Mutating a nanobody against a Macrococcus SCP domain-containing protein

The target is an SCP domain-containing protein from Macrococcus, or possibly one domain of it: MNGERTKRGIAPLYYNSNTSVISGTNTRAYEVTRYFSHYRPNGTLFTTAFAPAVRPYVKGENVMRRALRTGEMPTSDARYLAKMMFEQWKQSPDHLQNMLRTSYKRASISVKVAYDAKAKRNYYYAVQIFTTK

The starting binder is a nanobody, numbered sequentially along its chain: QVQLVETGGGLVQAGGSLRLSCVASGGTSGIVAMGWFRQAPGKERDFVAGIEVAEGEPYYQDSVKGRFTISRDNAKNTVYLQMNSLKPEDTAVYYCKADVVRLRGSADIKEVWGRGTLVTVSS

Modelled complex:
Amino acid sequence: MNGERTKRGIAPLYYNSNTSVISGTNTRAYEVTRYFSHYRPNGTLFTTAFAPAVRPYVKGENVMRRALRTGEMPTSDARYLAKMMFEQWKQSPDHLQNMLRTSYKRASISVKVAYDAKAKRNYYYAVQIFTTK
Amino acid sequence: QVQLVETGGGLVQAGGSLRLSCVASGGTSGIVAMGWFRQAPGKERDFVAGIEVAEGEPYYQDSVKGRFTISRDNAKNTVYLQMNSLKPEDTAVYYCKADVVRLRGSADIKEVWGRGTLVTVSS
Repeated sequence: MNGERTKRGIAPLYYNSNTSVISGTNTRAYEVTRYFSHYRPNGTLFTTAFAPAVRPYVKGENVMRRALRTGEMPTSDARYLAKMMFEQWKQSPDHLQNMLRTSYKRASISVKVAYDAKAKRNYYYAVQIFTTK
Repeated sequence: QVQLVETGGGLVQAGGSLRLSCVASGGTSGIVAMGWFRQAPGKERDFVAGIEVAEGEPYYQDSVKGRFTISRDNAKNTVYLQMNSLKPEDTAVYYCKADVVRLRGSADIKEVWGRGTLVTVSS
């Protein structure tokens, strides 16, 4: 992610260590395994998953899912997961644009694995949250 | 596109009250939240209060809880800030903000800001 910003002369994003941002990001990752949308299952926008104290600073969301290959076991290897997420988002102009927005200062990322019964496959689901603080 | 106009600022004595108004116009259908920020001289712009369009639930910075009330008139795309028990430290330029969602393959929130209205609280 920051490689693409650096190539373009944009300041890097920092990891957001605020516990309310992390918690909301994890909530969103869980929700997208069940309802793959920027809207929450209750019909409100993704921003409402975040505590009021941080909600004014939560400004962007990228979501993705990717099927596991036949016979592939899920991994928690952070390097593999980071590469998978950023390569997929980088190839999508809308998701790349979010990763490059100059108003964003920090990001939070969460990944979940869930079985999709319709597709009869496990998927990685990832949520990337962008904040202005 | 979306334009915000604040009114209601002015000079007030400590302990007094003011009511700020912010009217949103233009393409307002994408507004998901509105709120107020303030900037004191030499300080960064800080959050004061916000309200979700869908939920209507207000939220506040701790220093203003119990003194300030944000409300929204759904029919008029207008948000209000009732400021009671004002203190000299509340002196600032108050800015209205609207969060306008853009949905494509990703989601991002565009911030639209008003010009600001000055509130001065004298001791």

All structures and binding outcomes here come from computation, not from experiment.

Candidate 1. E52Y/D108T/I109F changes three binder residues. In CDR2, E52 only grazes the target. In CDR3, D108 forms a salt bridge with target R101, while I109 rests against target K59 and pairs with its backbone. The predicted verdict is strongly destabilizing for binding. No reliable pose emerges, so the loss cannot be traced to any one mutation.

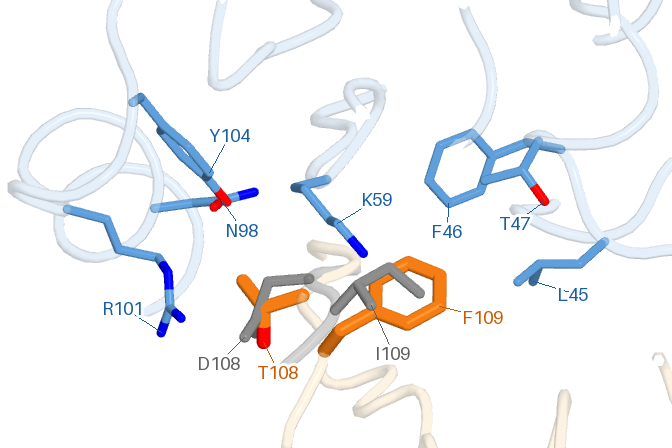
I109F and D108T near target F46, K59 and R101, with old side chains gray, new ones orange and target residues blue. Only one of the repeated predictions is pictured each time, with dashes for its possible hydrogen bonds; the text goes by what most predictions agree on, which may be fewer bonds.

Candidate 2. V32I/E55Y/R104Y alters V32 in CDR1, which touches target L45, E55 in CDR2, which touches target T44, and R104 in CDR3, which meets target D94 and Q97. This variant is predicted to be less able to bind than the start. Its placement on the target is uncertain, leaving no contacts to explain why.

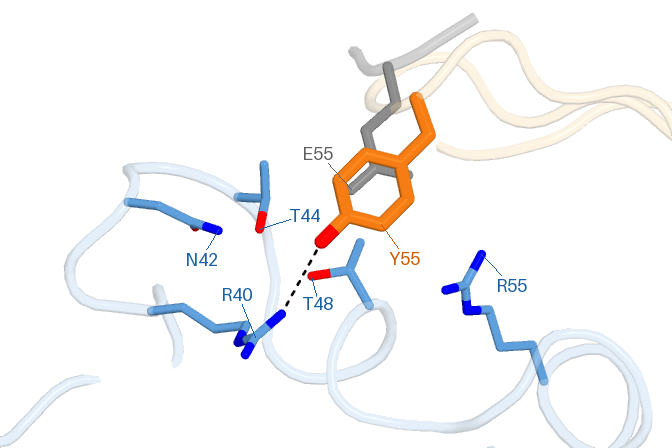
E55Y near target N42, T44 and T48.

Candidate 3. D108E lengthens the acid that pairs with target R101. In the model, the interaction is essentially undisturbed by the change. Glutamate keeps the salt bridge, suggesting room for either length. The start remains the best design so far.

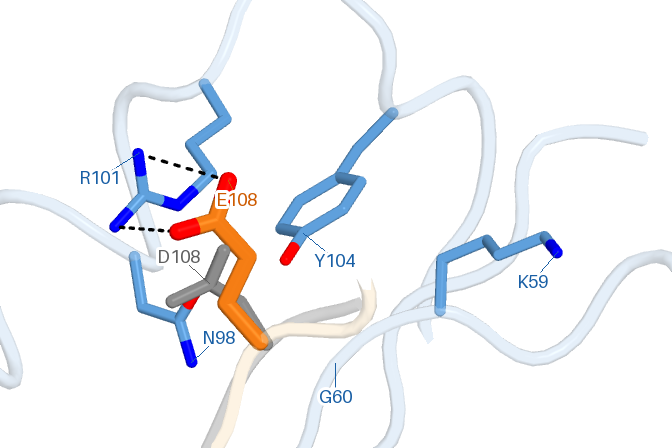
D108E near target N98 and R101.

Candidate 4. E52T/D108N removes two binder charges, one at the edge of contact with target T47, T48 and R55, the other paired with target R101. Predicted binding stays put, and neither mutation is kept. N108 still lies against R101 without the salt bridge, while binder E57 gains one with target R55. Either the original bridge is dispensable or the new one compensates.

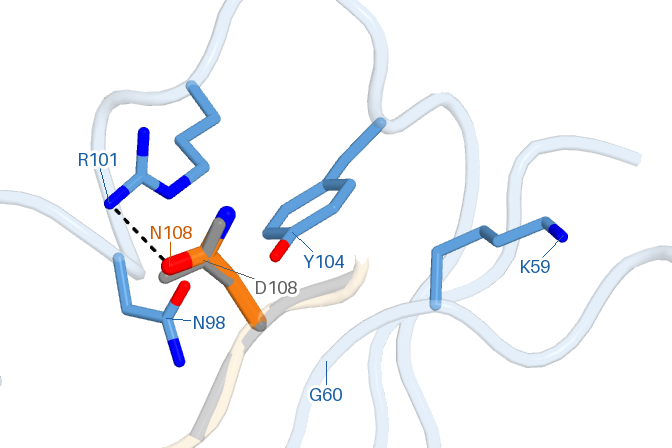
D108N near target K59, N98 and R101.

Candidate 5. D99W/L103R/A107S changes three CDR3 residues. D99 forms a salt bridge with target K59, and L103 lies on target H38 and Y39. A107 tucks against target H38 and F46 and hydrogen-bonds through its backbone. Introducing these mutations sharply decreases predicted affinity, and no dependable pose is found. Lost charge pairing or crowding could be responsible, but the effects cannot be separated.

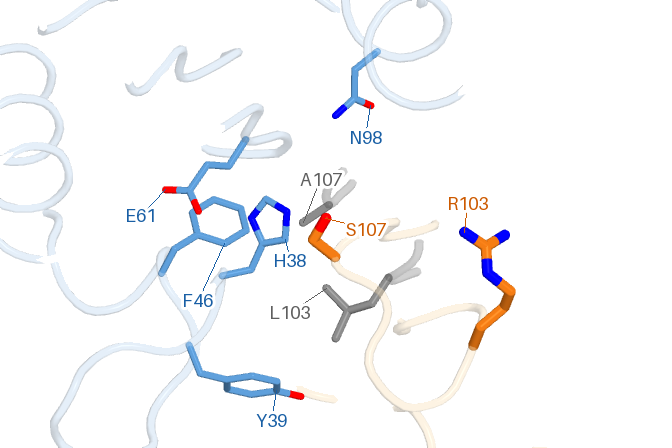
A107S and L103R, overlaid on the earlier design's pose, near target H38, Y39 and F46.

Candidate 6. E55K reverses the charge of the CDR2 residue resting on target T44. The modelled verdict is stabilizing for binding, and this becomes the best design so far. Lysine initially shows the same contact, so the gain has no obvious explanation. Later models of this design also place it against target N42, which its long, flexible side chain may help it reach.

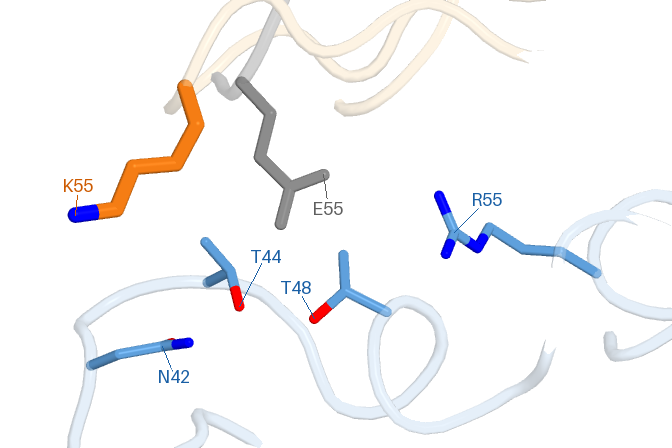
E55K near target N42 and T44.

Candidate 7. D108T/K110D removes the acid paired with target R101 and adds one at binder position 110, where lysine makes no lasting contact. The variant is predicted to be better able to bind, and both mutations join E55K in the best design so far. D110 takes over the salt bridge, while T108 sits against target N98 and R101. Replacing a positive charge near an arginine with a negative one plausibly helps, though neither mutation is tested alone.

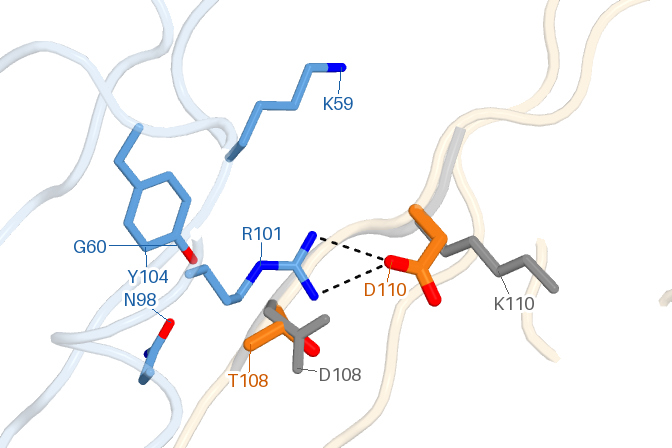
D108T and K110D near target N98 and R101.

Candidate 8. K55E/L103V/G105L restores the original glutamate where lysine touches target N42 and T44. It also shortens L103, which lies on target H38 and Y39, and adds a side chain to G105, whose backbone bonds to target H38 and H95. Due to these changes, the modelled interaction is undermined, and the set is dropped. L105 gains packing on target D94 and H95, but E55 loses steady contact. Given candidate 6, the reversal at 55 is the likeliest cause.

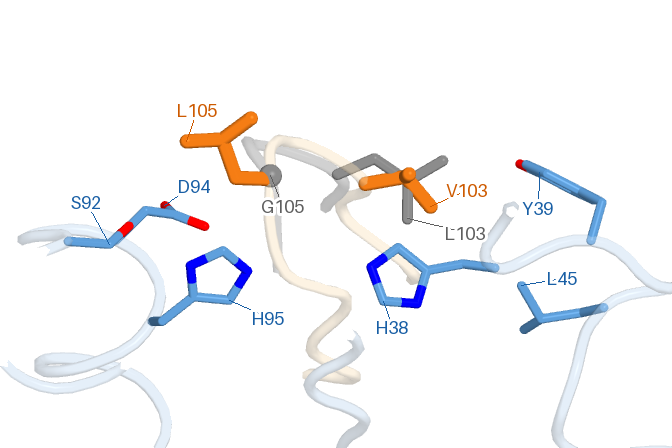
G105L and L103V near target H38, Y39, D94 and H95.

Candidate 9. E52Q neutralizes a glutamate that, in the best design so far, rests against target T44 and T48. Predicted binding goes down. Q52 only skims the surface, and binder K55 loses its hydrogen bond to the backbone of target N42. Glutamate may help position CDR2 here, although its replacement was tolerated in candidate 4, alongside different residues.

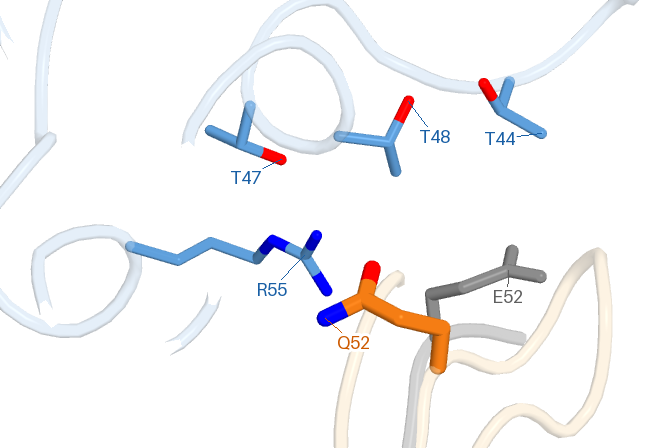
E52Q near target T44, T48 and R55.

Candidate 10. V53W/L103V/G105L enlarges a CDR2 valine that has no stable target contact. It also revisits L103, on target H38 and Y39, and G105, bonded to target H38 and H95. Introducing the trio increases predicted affinity, making this the best design so far. L105 lies against target D94 and H95, and binder S106 rearranges its hydrogen bonding to D94. V103 keeps only Y39, and W53 stays off the target. Leucine may cover surface that glycine left bare, but no mutation can be credited individually.

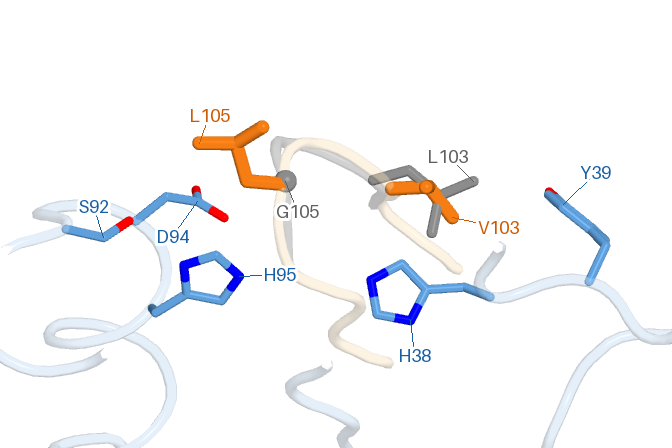
G105L and L103V near target Y39, D94 and H95.

Candidate 11. D99H replaces a CDR3 acid that forms a salt bridge with target K59. The computed verdict is strongly destabilizing for binding. Histidine hardly reaches the lysine, and binder V32, F47 and E52 lose contacts elsewhere. The charge pair probably helps seat the whole nanobody, which would also fit the result of candidate 5.

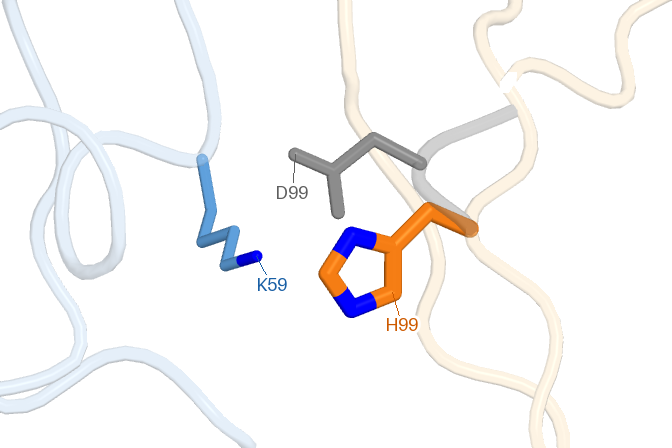
D99H near target K59.

Candidate 12. E111Y replaces the other CDR3 acid paired with target K59. The variant is expected to be far less able to bind. Tyrosine still lies against K59 and adds a hydrogen bond to target T132, but the salt bridge is gone. Charge appears to matter more here than extra contact, perhaps because binder K97 also sits near K59 and the acids offset the repulsion.

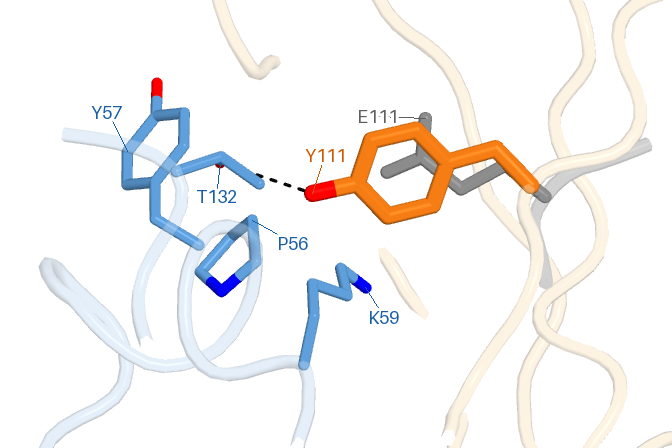
E111Y near target K59 and T132.

Candidate 13. K55S shortens the binder residue lying across target N42 and T44. With this mutation, the predicted interaction is weakened. Serine makes no persistent contact, and neighboring binder A54 comes away from T44. It is probably too short to hold CDR2 against this target loop.

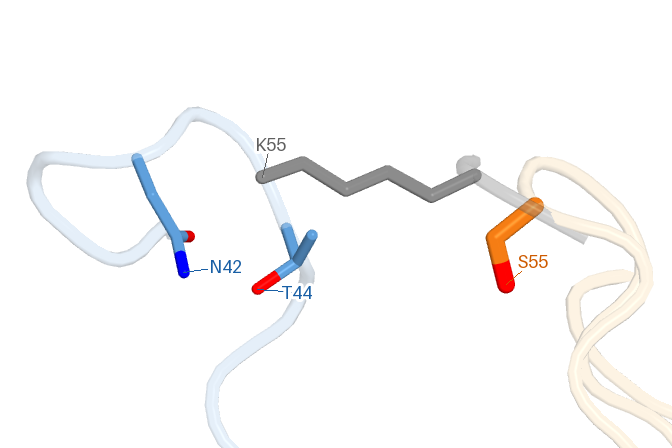
K55S near target N42 and T44.

Candidate 14. D110P puts proline in place of the CDR3 acid paired with target R101. Modelled binding goes down. The salt bridge disappears, as does a hydrogen bond from the backbone of binder I109 to R101. Both the missing charge and proline's constraint on the backbone may contribute.

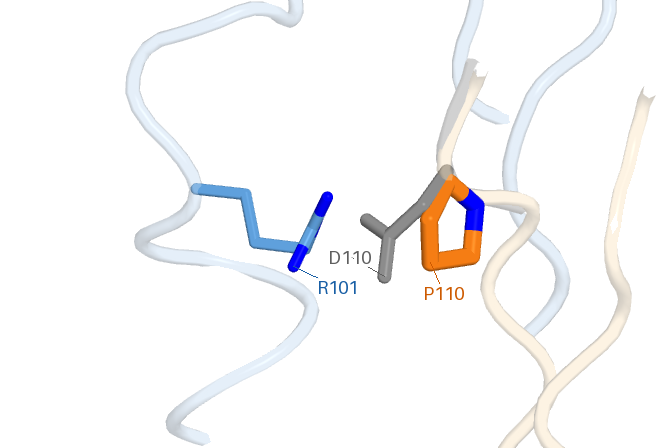
D110P near target R101.

Candidate 15. V32I/K55R enlarges the valine touching target L45 and swaps the lysine on target N42 and T44 for arginine. Introducing the pair greatly decreases computed affinity. I32 still touches L45, and R55 of the binder touches T44 and bonds to the N42 backbone, although binder A54 loses T44. These small shifts do not explain so large a drop. V32I also appears in candidate 2, making it suspect, but it is never tested alone.

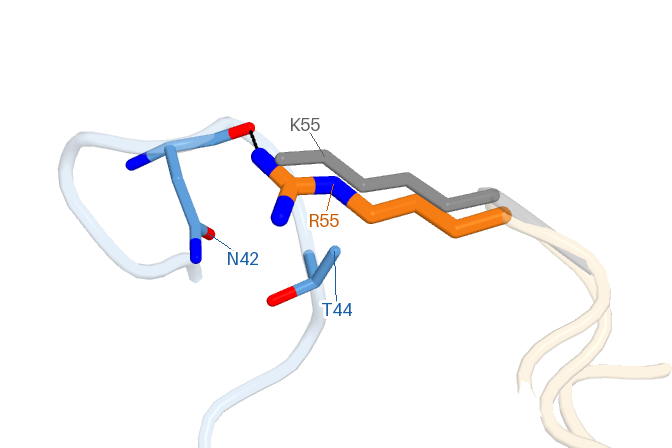
K55R near target N42 and T44.

Candidate 16. E52N/A54T changes two CDR2 residues, which rest on target T48 and T44 respectively. The predicted verdict is strongly destabilizing for binding. N52 is left with only a glancing contact, and T54 has no steady one. A shorter side chain at 52 and a branched one at 54 may together unseat the loop.

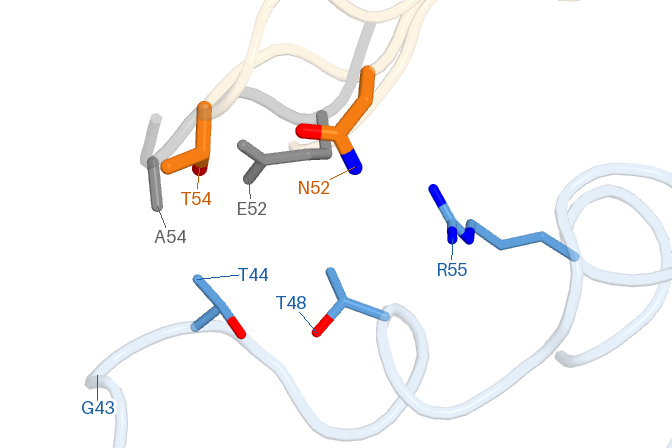
E52N and A54T near target T44 and T48.

The overall best is candidate 10, carrying V53W/E55K/L103V/G105L/D108T/K110D. It has a confidently modelled interface and is predicted to bind far better than the start: QVQLVETGGGLVQAGGSLRLSCVASGGTSGIVAMGWFRQAPGKERDFVAGIEWAKGEPYYQDSVKGRFTISRDNAKNTVYLQMNSLKPEDTAVYYCKADVVRVRLSATIDEVWGRGTLVTVSS

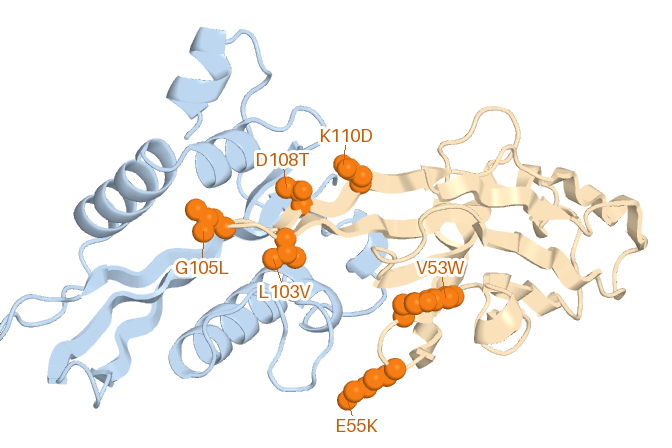
The final complex, with the target pale blue, the binder pale orange and side chains that differ from the start as orange spheres.

The predictions favor a binder that meets this target's positive charges with acids in CDR3. The clearest need is for binder D99 and E111 around target K59, where single replacements are very costly. Target R101 is well served by binder D110, paired with a small, neutral T108.

The rest of CDR3 supplies backbone hydrogen bonds and close packing. Binder A107 and I109 pair with the backbone of target E61 and K59, and are best left alone on this limited evidence. Leucine at binder 105 suits target D94 and H95, with valine at 103 on target Y39, although these are favored only together with W53.

In CDR2, the models prefer lysine at 55 against target N42 and T44, with E52 and a small A54 retained. They argue against glutamate or serine at 55, glutamine at 52, proline at 110, and the V32I/K55R and E52N/A54T pairs. Above all, they disfavor trading either acid beside target K59 for an aromatic ring, even one that adds a contact.